The target was the YprB ribonuclease H-like domain-containing protein from Chloroflexota, possibly a single domain of it.

Target sequence: MDTEEFLVLDIETSGGDWTKFPFGFNLLFTGIRSQSLYSFYNSDSSTLSSLADILSSYKGTIVTFNGVKFDFPVLDYTFKSRLERNLNVYKHYDIFAEIKKQSGSPISLDRLSRYTFGSSKLEWDHKNNLSTWINKPELLIDYNKNDLDLTYEIFMRILKRMPLFLDNSSVILEPPDNSAREGSGDA

Starting minibinder sequence: MTLAEAAERLVERVLRTVPPPIRIGPAKDGPPEPEALRDGSVYIEVRDPSPEQWERLRARARRRR

Modelled complex:
Amino acid sequence: MDTEEFLVLDIETSGGDWTKFPFGFNLLFTGIRSQSLYSFYNSDSSTLSSLADILSSYKGTIVTFNGVKFDFPVLDYTFKSRLERNLNVYKHYDIFAEIKKQSGSPISLDRLSRYTFGSSKLEWDHKNNLSTWINKPELLIDYNKNDLDLTYEIFMRILKRMPLFLDNSSVILEPPDNSAREGSGDA
Amino acid sequence: MTLAEAAERLVERVLRTVPPPIRIGPAKDGPPEPEALRDGSVYIEVRDPSPEQWERLRARARRRR
């Protein structure tokens, strides 16, 4: 009974007209981090089928930053259109949503990381995601790794009950609700 | 059991599930060739691997090639 099992997930896309969301956001790849291990899944249909199986069978917490409003709708749309499957996730923790819910003050990953760690996101111009994926995919993977790492470290602070620093305040978030069994010492 | 053990179980599931080609690289050797990153089904990278961890992962990936 060591610790909360989790992975962090962050997608990269091209295109995108927010008035047509999630239509037109083309999945380029999905990045996942679990402890020291990263895996980056391309968007071929056979790879997507494997990714859908991995996500649906994962019993730990899938951690995202704003995945409720971005990553999951895009993945679900892609799975529906390419595989005729729904996205199916057992447990999800969206750090952005939890900050908004528990503090009332939404914040970007970049600002949260700056205030909490003194670390910035890598500078990146998302307009060039498709051309970068085609011509220099290692750069887009490095950008994705940086976001995975920031999200990972924020979630580790949440598990340790340490504060996250917002614009003018701080918050200690409630971790995922696996601790509903905290009464195992009742007997 | 530890987070590291849970992560290795996840990678083993990935290696069993995702079709070849699969690419594995340690962070210190730099990225694989651009084509391998796009055209491989999955690229797996290990942060600061021990020699033992690296050898296990490479052996598993060879079986999936």

All structures and changes in binding described here were computed, and none was checked by experiment.

The first mutant combined P20A, S41G and W54L in the binder. Loop residue S41 had paired its backbone with target N42 and had touched and hydrogen-bonded to target T47, whereas P20 and W54 had no lasting target contacts. The modelled interface improved, and this mutant became the parent sequence. G41 kept the pairing and made backbone hydrogen bonds to target N42, D44 and T47. A20 grazed target S46 and T47, and L54 remained off the interface. Glycine may have let the loop adopt a shape better suited to these polar partners, although its contribution was not isolated.

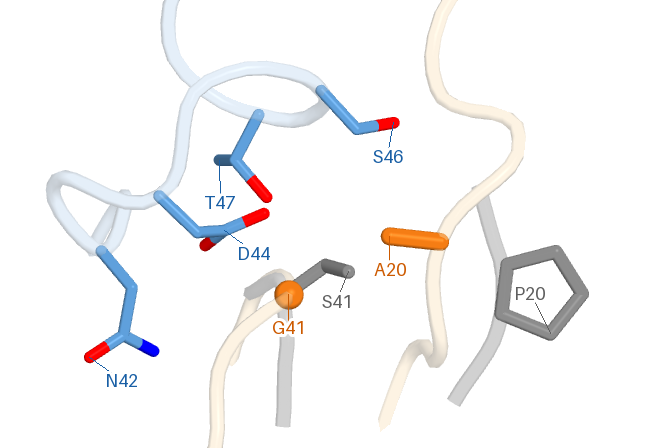
S41G and P20A beside target N42, D44, S46 and T47, with old side chains in gray, new ones in orange and target residues in blue. These views use one predicted model apiece and draw its polar contacts as dashes; only those that persist from model to model count as bonds in the text.

Y43S altered the binder's second strand, where the tyrosine had lain against target F40 and shared backbone hydrogen bonds with it. The mutation was computed to be strongly unfavorable, and the parent sequence was retained. The mutant could not be placed reliably on the target. Serine can form the same backbone bonds, so the missing aromatic ring was the likely cause.

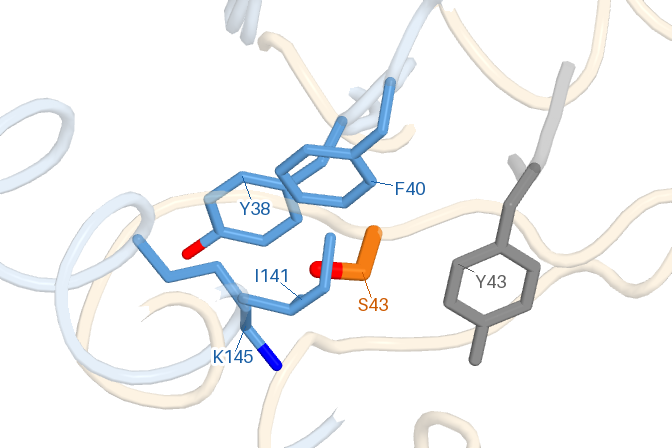
Y43S, overlaid on the parent pose, with target Y38, F40, I141 and K145.

P34R and R38I were introduced together in a binder loop. P34 had rested on target E138, and R38 had contacted target W133 and I134, hydrogen-bonding to the backbone of the latter. This mutant was predicted to bind much more weakly and was discarded. No dependable binding geometry emerged. Removing proline may have loosened the loop, and isoleucine could not supply arginine's side-chain hydrogen bond, but the effects could not be separated.

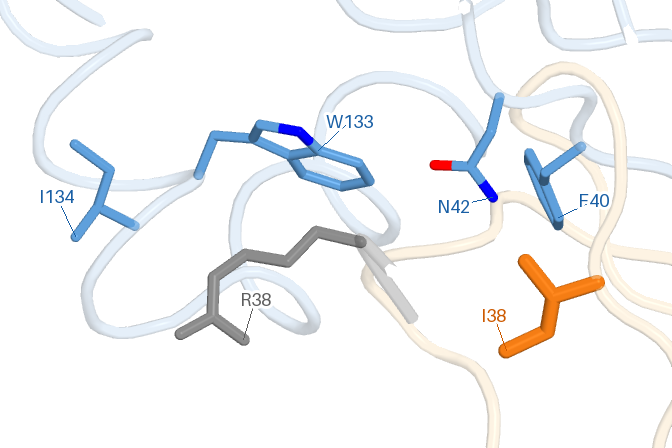
R38I, superimposed on the parent pose, with target F40, N42, W133 and I134.

The next mutant carried P34D, V42M and I44D. In the parent sequence, P34 had touched target E138, while strand residues V42 and I44 had met target Y41 and L37, respectively. The modelled interface deteriorated sharply, and the mutations were dropped. The position of the binder became uncertain. Plausibly, D44 put a charge against a hydrophobic leucine and D34 was repelled by the target glutamate, though the larger M42 may also have contributed.

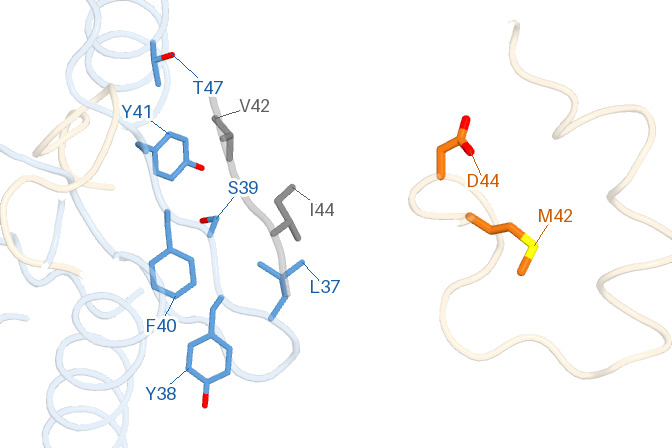
V42M and I44D, overlaid on the parent pose, with target L37 to Y41 and T47.

T17I was paired with I22V. T17, at the end of the binder's first helix, had contacted target S50 and I54 and made a backbone hydrogen bond to S50. I22, in the first strand, had no persistent target partner. Tighter binding was predicted, and both mutations entered the parent sequence. I17 still lay against target S50 and I54, without the hydrogen bond, and V22 remained out of contact. A more hydrophobic side chain may have suited target I54, but an indirect effect of V22 could not be excluded.

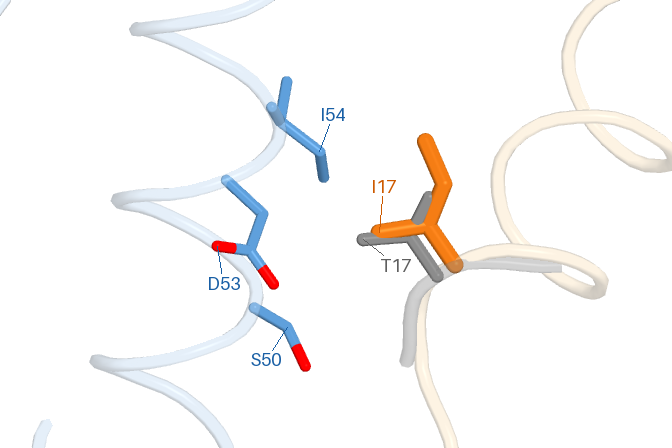
T17I beside target S50, D53 and I54.

L37K, I44V and R47S were then combined. Binder L37 had contacted target I141 and made a backbone hydrogen bond to target N42, and I44 had touched the target's own L37. R47 had lain along target R33, S36 and Y38, close to the like charge of R33, with hydrogen bonds to the backbone of target Q35 and S36. The combination was computed to be highly unfavorable and was not kept. It yielded no well-defined complex. Any relief of charge repulsion was perhaps outweighed by placing lysine at a hydrophobic site and shortening the two other side chains.

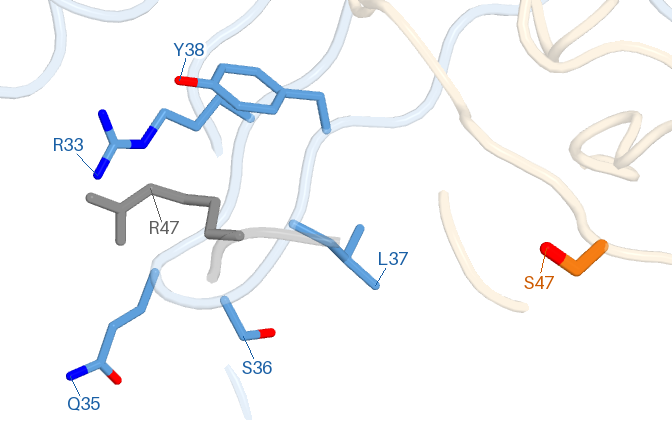
R47S, superimposed on the parent pose, with target R33 and Q35 to Y38.

I44L alone replaced the strand isoleucine that had rested on target L37. Predicted binding was much weaker, so I44 stayed. The leucine contacted target S39 instead of L37. Because the two side chains are isomers, the result pointed to shape: isoleucine branches next to the backbone, which favors strands and may have directed it toward target L37.

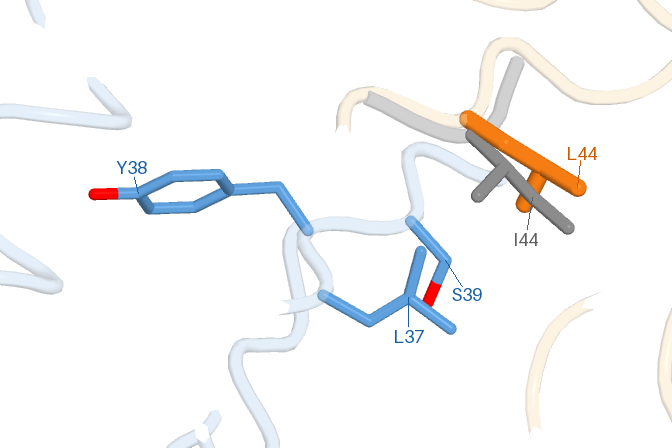
I44L beside target L37, Y38 and S39.

In the R38Q and V46A mutant, the original arginine had touched target W133, I134 and P137 and hydrogen-bonded to the I134 backbone. Strand residue V46 had only brushed target S36 and L37. The modelled interface deteriorated markedly, leaving the parent sequence unchanged. The binder had no clear placement. Glutamine may have lacked arginine's reach, or alanine may have destabilized the strand.

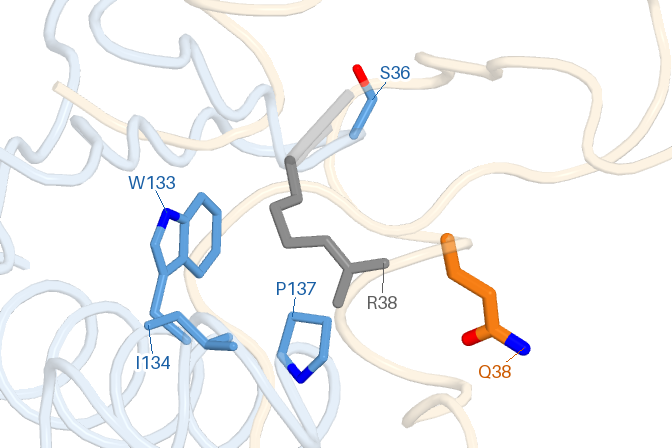
R38Q, overlaid on the parent pose, with target S36, W133, I134 and P137.

I44M again changed the binder side chain that had met target L37. This mutation was computed to be very unfavorable and was rejected. A bound arrangement could not be established with confidence. Methionine is hydrophobic but flexible and unbranched, which supported the inference that this site depended on isoleucine's particular shape.

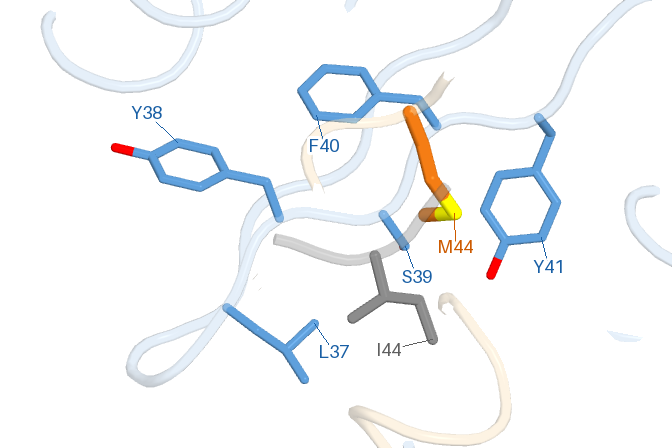
I44M, superimposed on the parent pose, with target L37 to Y41.

L10Y and R13Y placed two aromatic residues in the binder's first helix. L10 had contacted target L37, and R13 had lacked a stable target contact. The mutant was predicted to bind far more weakly and was set aside. Y10 nevertheless touched target L7, S34 and L37 and hydrogen-bonded to target S39 and Y41. Y13 lay against target S57 and Y58 and bonded to the backbone of target I54 and Y58. Meanwhile, binder Y43 lost its packing against target F40, suggesting that the bulky rings had gained local contacts at the expense of the strand's fit.

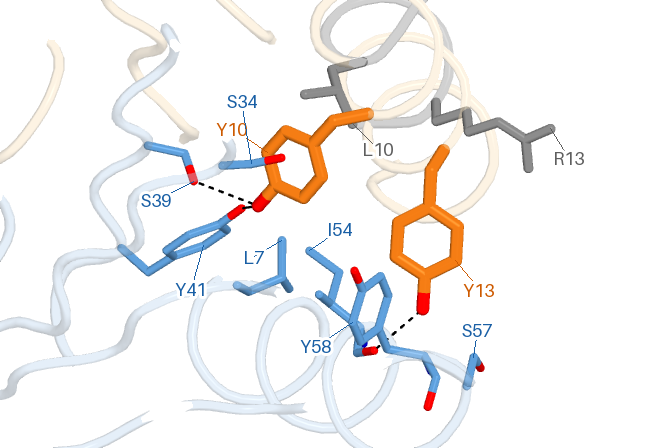
L10Y and R13Y with target L7, S34, S39, Y41, I54, S57 and Y58.

A6L enlarged a residue of the same helix that had made only marginal contact with target S36. The modelled interface deteriorated substantially, and alanine was retained. L6 reached target Q35, while binder E45 no longer lay against target Y38. A bulky hydrophobic group may have fitted this polar loop poorly, although the contact changes did not fully explain so large an effect.

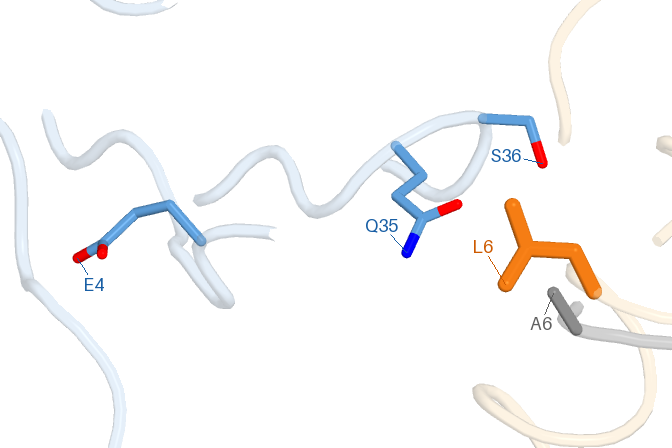
A6L beside target E4, Q35 and S36.

I17V, E35L and E45N were tested together. I17 had contacted target S50 and I54, and loop residue E35 had just reached target P137. Strand residue E45 had paired its backbone with target Y38, leaned against that residue and formed a salt bridge with target K145. Much weaker binding was predicted, and none of the mutations was adopted. The docking was unreliable. Neutral asparagine could not preserve the salt bridge, which offered one explanation, but the smaller V17 or hydrophobic L35 could also have mattered.

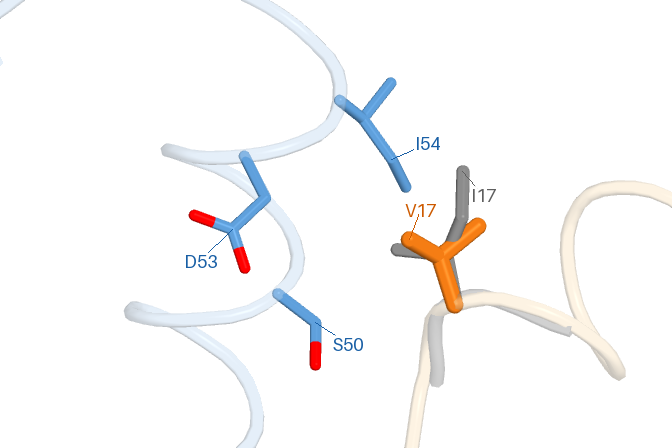
I17V, overlaid on the parent pose, with target S50, D53 and I54.

R38E and R47M replaced two binder arginines. R38 had engaged target W133, I134 and P137, while R47 had contacted target R33, Q35, S36 and Y38. The pair was computed to be strongly unfavorable and was not carried forward. E38 only skimmed target N42 and W133. M47 kept the backbone pairing with target S36 and the contact with Y38, but lost target R33 and the hydrogen bond to Q35. Binder Y43 also lost its packing against target F40. These losses may have outweighed any benefit of removing the positive charge near target R33.

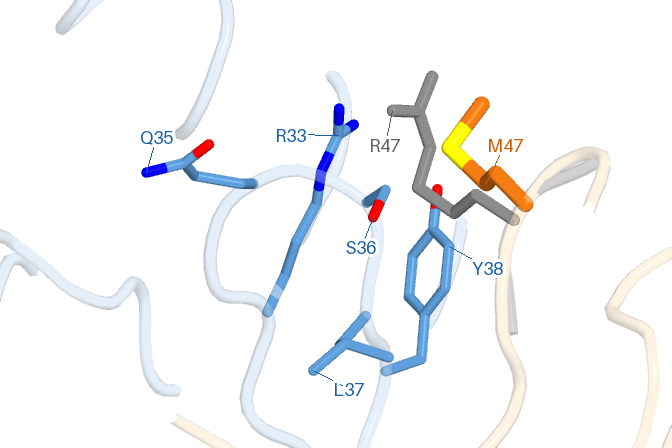
R47M beside target R33 and Q35 to Y38.

L37I changed the binder loop leucine that had touched target I141 and made a backbone hydrogen bond to target N42. The modelled interface deteriorated severely, so leucine was kept. No trustworthy complex was obtained. With hydrophobicity essentially unchanged, branching closer to the backbone probably disturbed the loop or its fit against the target.

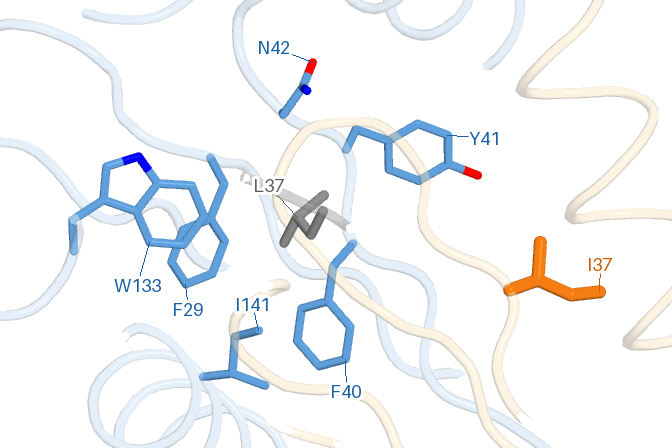
L37I, superimposed on the parent pose, with target F29, F40, Y41, N42, W133 and I141.

Y43I substituted an aliphatic side chain for the tyrosine that had stacked against target F40 and paired with its backbone. The mutant was predicted to bind much more weakly, and the parent sequence stood. Its location on the target was unresolved. Together with Y43S, this suggested that the broad tyrosine ring mattered, since even a hydrophobic, strand-favoring residue could not replace it.

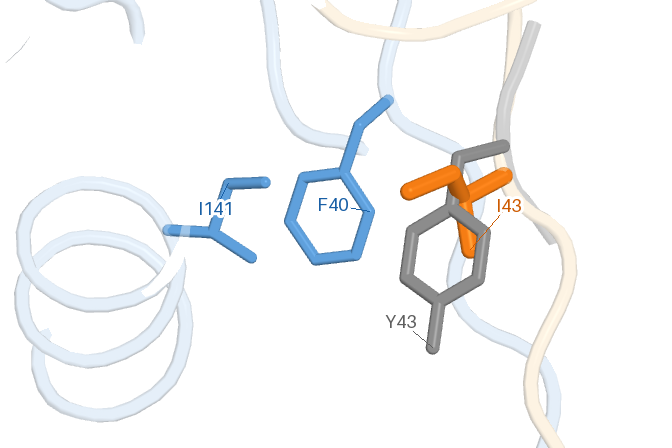
Y43I with target F40 and I141.

V18S altered the loop just after the binder's first helix, where valine had rested against target S50. The modelled interface improved, and the mutation was incorporated into the parent sequence. S18 hydrogen-bonded to target S50, so a small polar residue apparently complemented that hydroxyl better than valine had. Binder R13, V14 and A20 gained contacts with target Y58, I54 and T47, respectively, while R38 lost its contact with target W133 and its bond to I134.

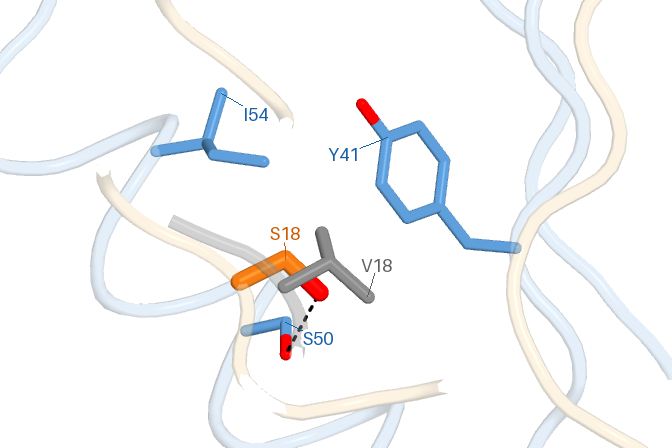
V18S beside target Y41, S50 and I54.

This mutant was the best design overall. It carried T17I, V18S, P20A, I22V, S41G and W54L, had a confidently modelled interface, and was predicted to bind much more tightly than the starting minibinder.

Final sequence: MTLAEAAERLVERVLRISPAPVRIGPAKDGPPEPEALRDGGVYIEVRDPSPEQLERLRARARRRR

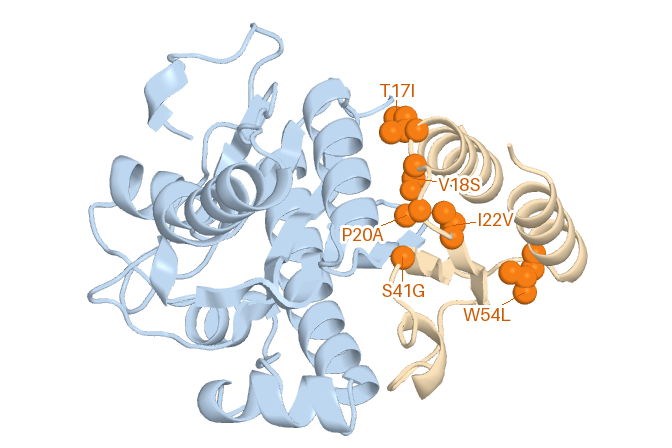
The final complex, with the target in pale blue, the binder in pale orange and side chains that differ from the start as orange spheres.

Overall, the predictions favored a binder strand paired along the backbone of target S36, Y38, F40 and N42, with closely fitted side chains. Binder position 43 preferred tyrosine against target F40, and position 44 preferred isoleucine against target L37. Binder position 37 preferred leucine, which in the final model met target F40, W133 and I141. The predictions also supported keeping E45 opposite target K145 and R47 beside target S36 and Y38, although both were changed only in combination. The same caveat applied to binder P34 and R38, and the latter's contacts did not persist in the final model.

Along the target surface from N42 to I54, the models favored serine at binder position 18 for hydrogen bonding to target S50. With less certainty, they favored glycine at 41 near target N42, D44 and T47, and isoleucine at 17 against target I54. They disfavored added bulk at binder position 6, tyrosines at 10 and 13 together, mutants that put charges at the hydrophobic positions 37 and 44, and even the conservative exchange of leucine and isoleucine at those two sites.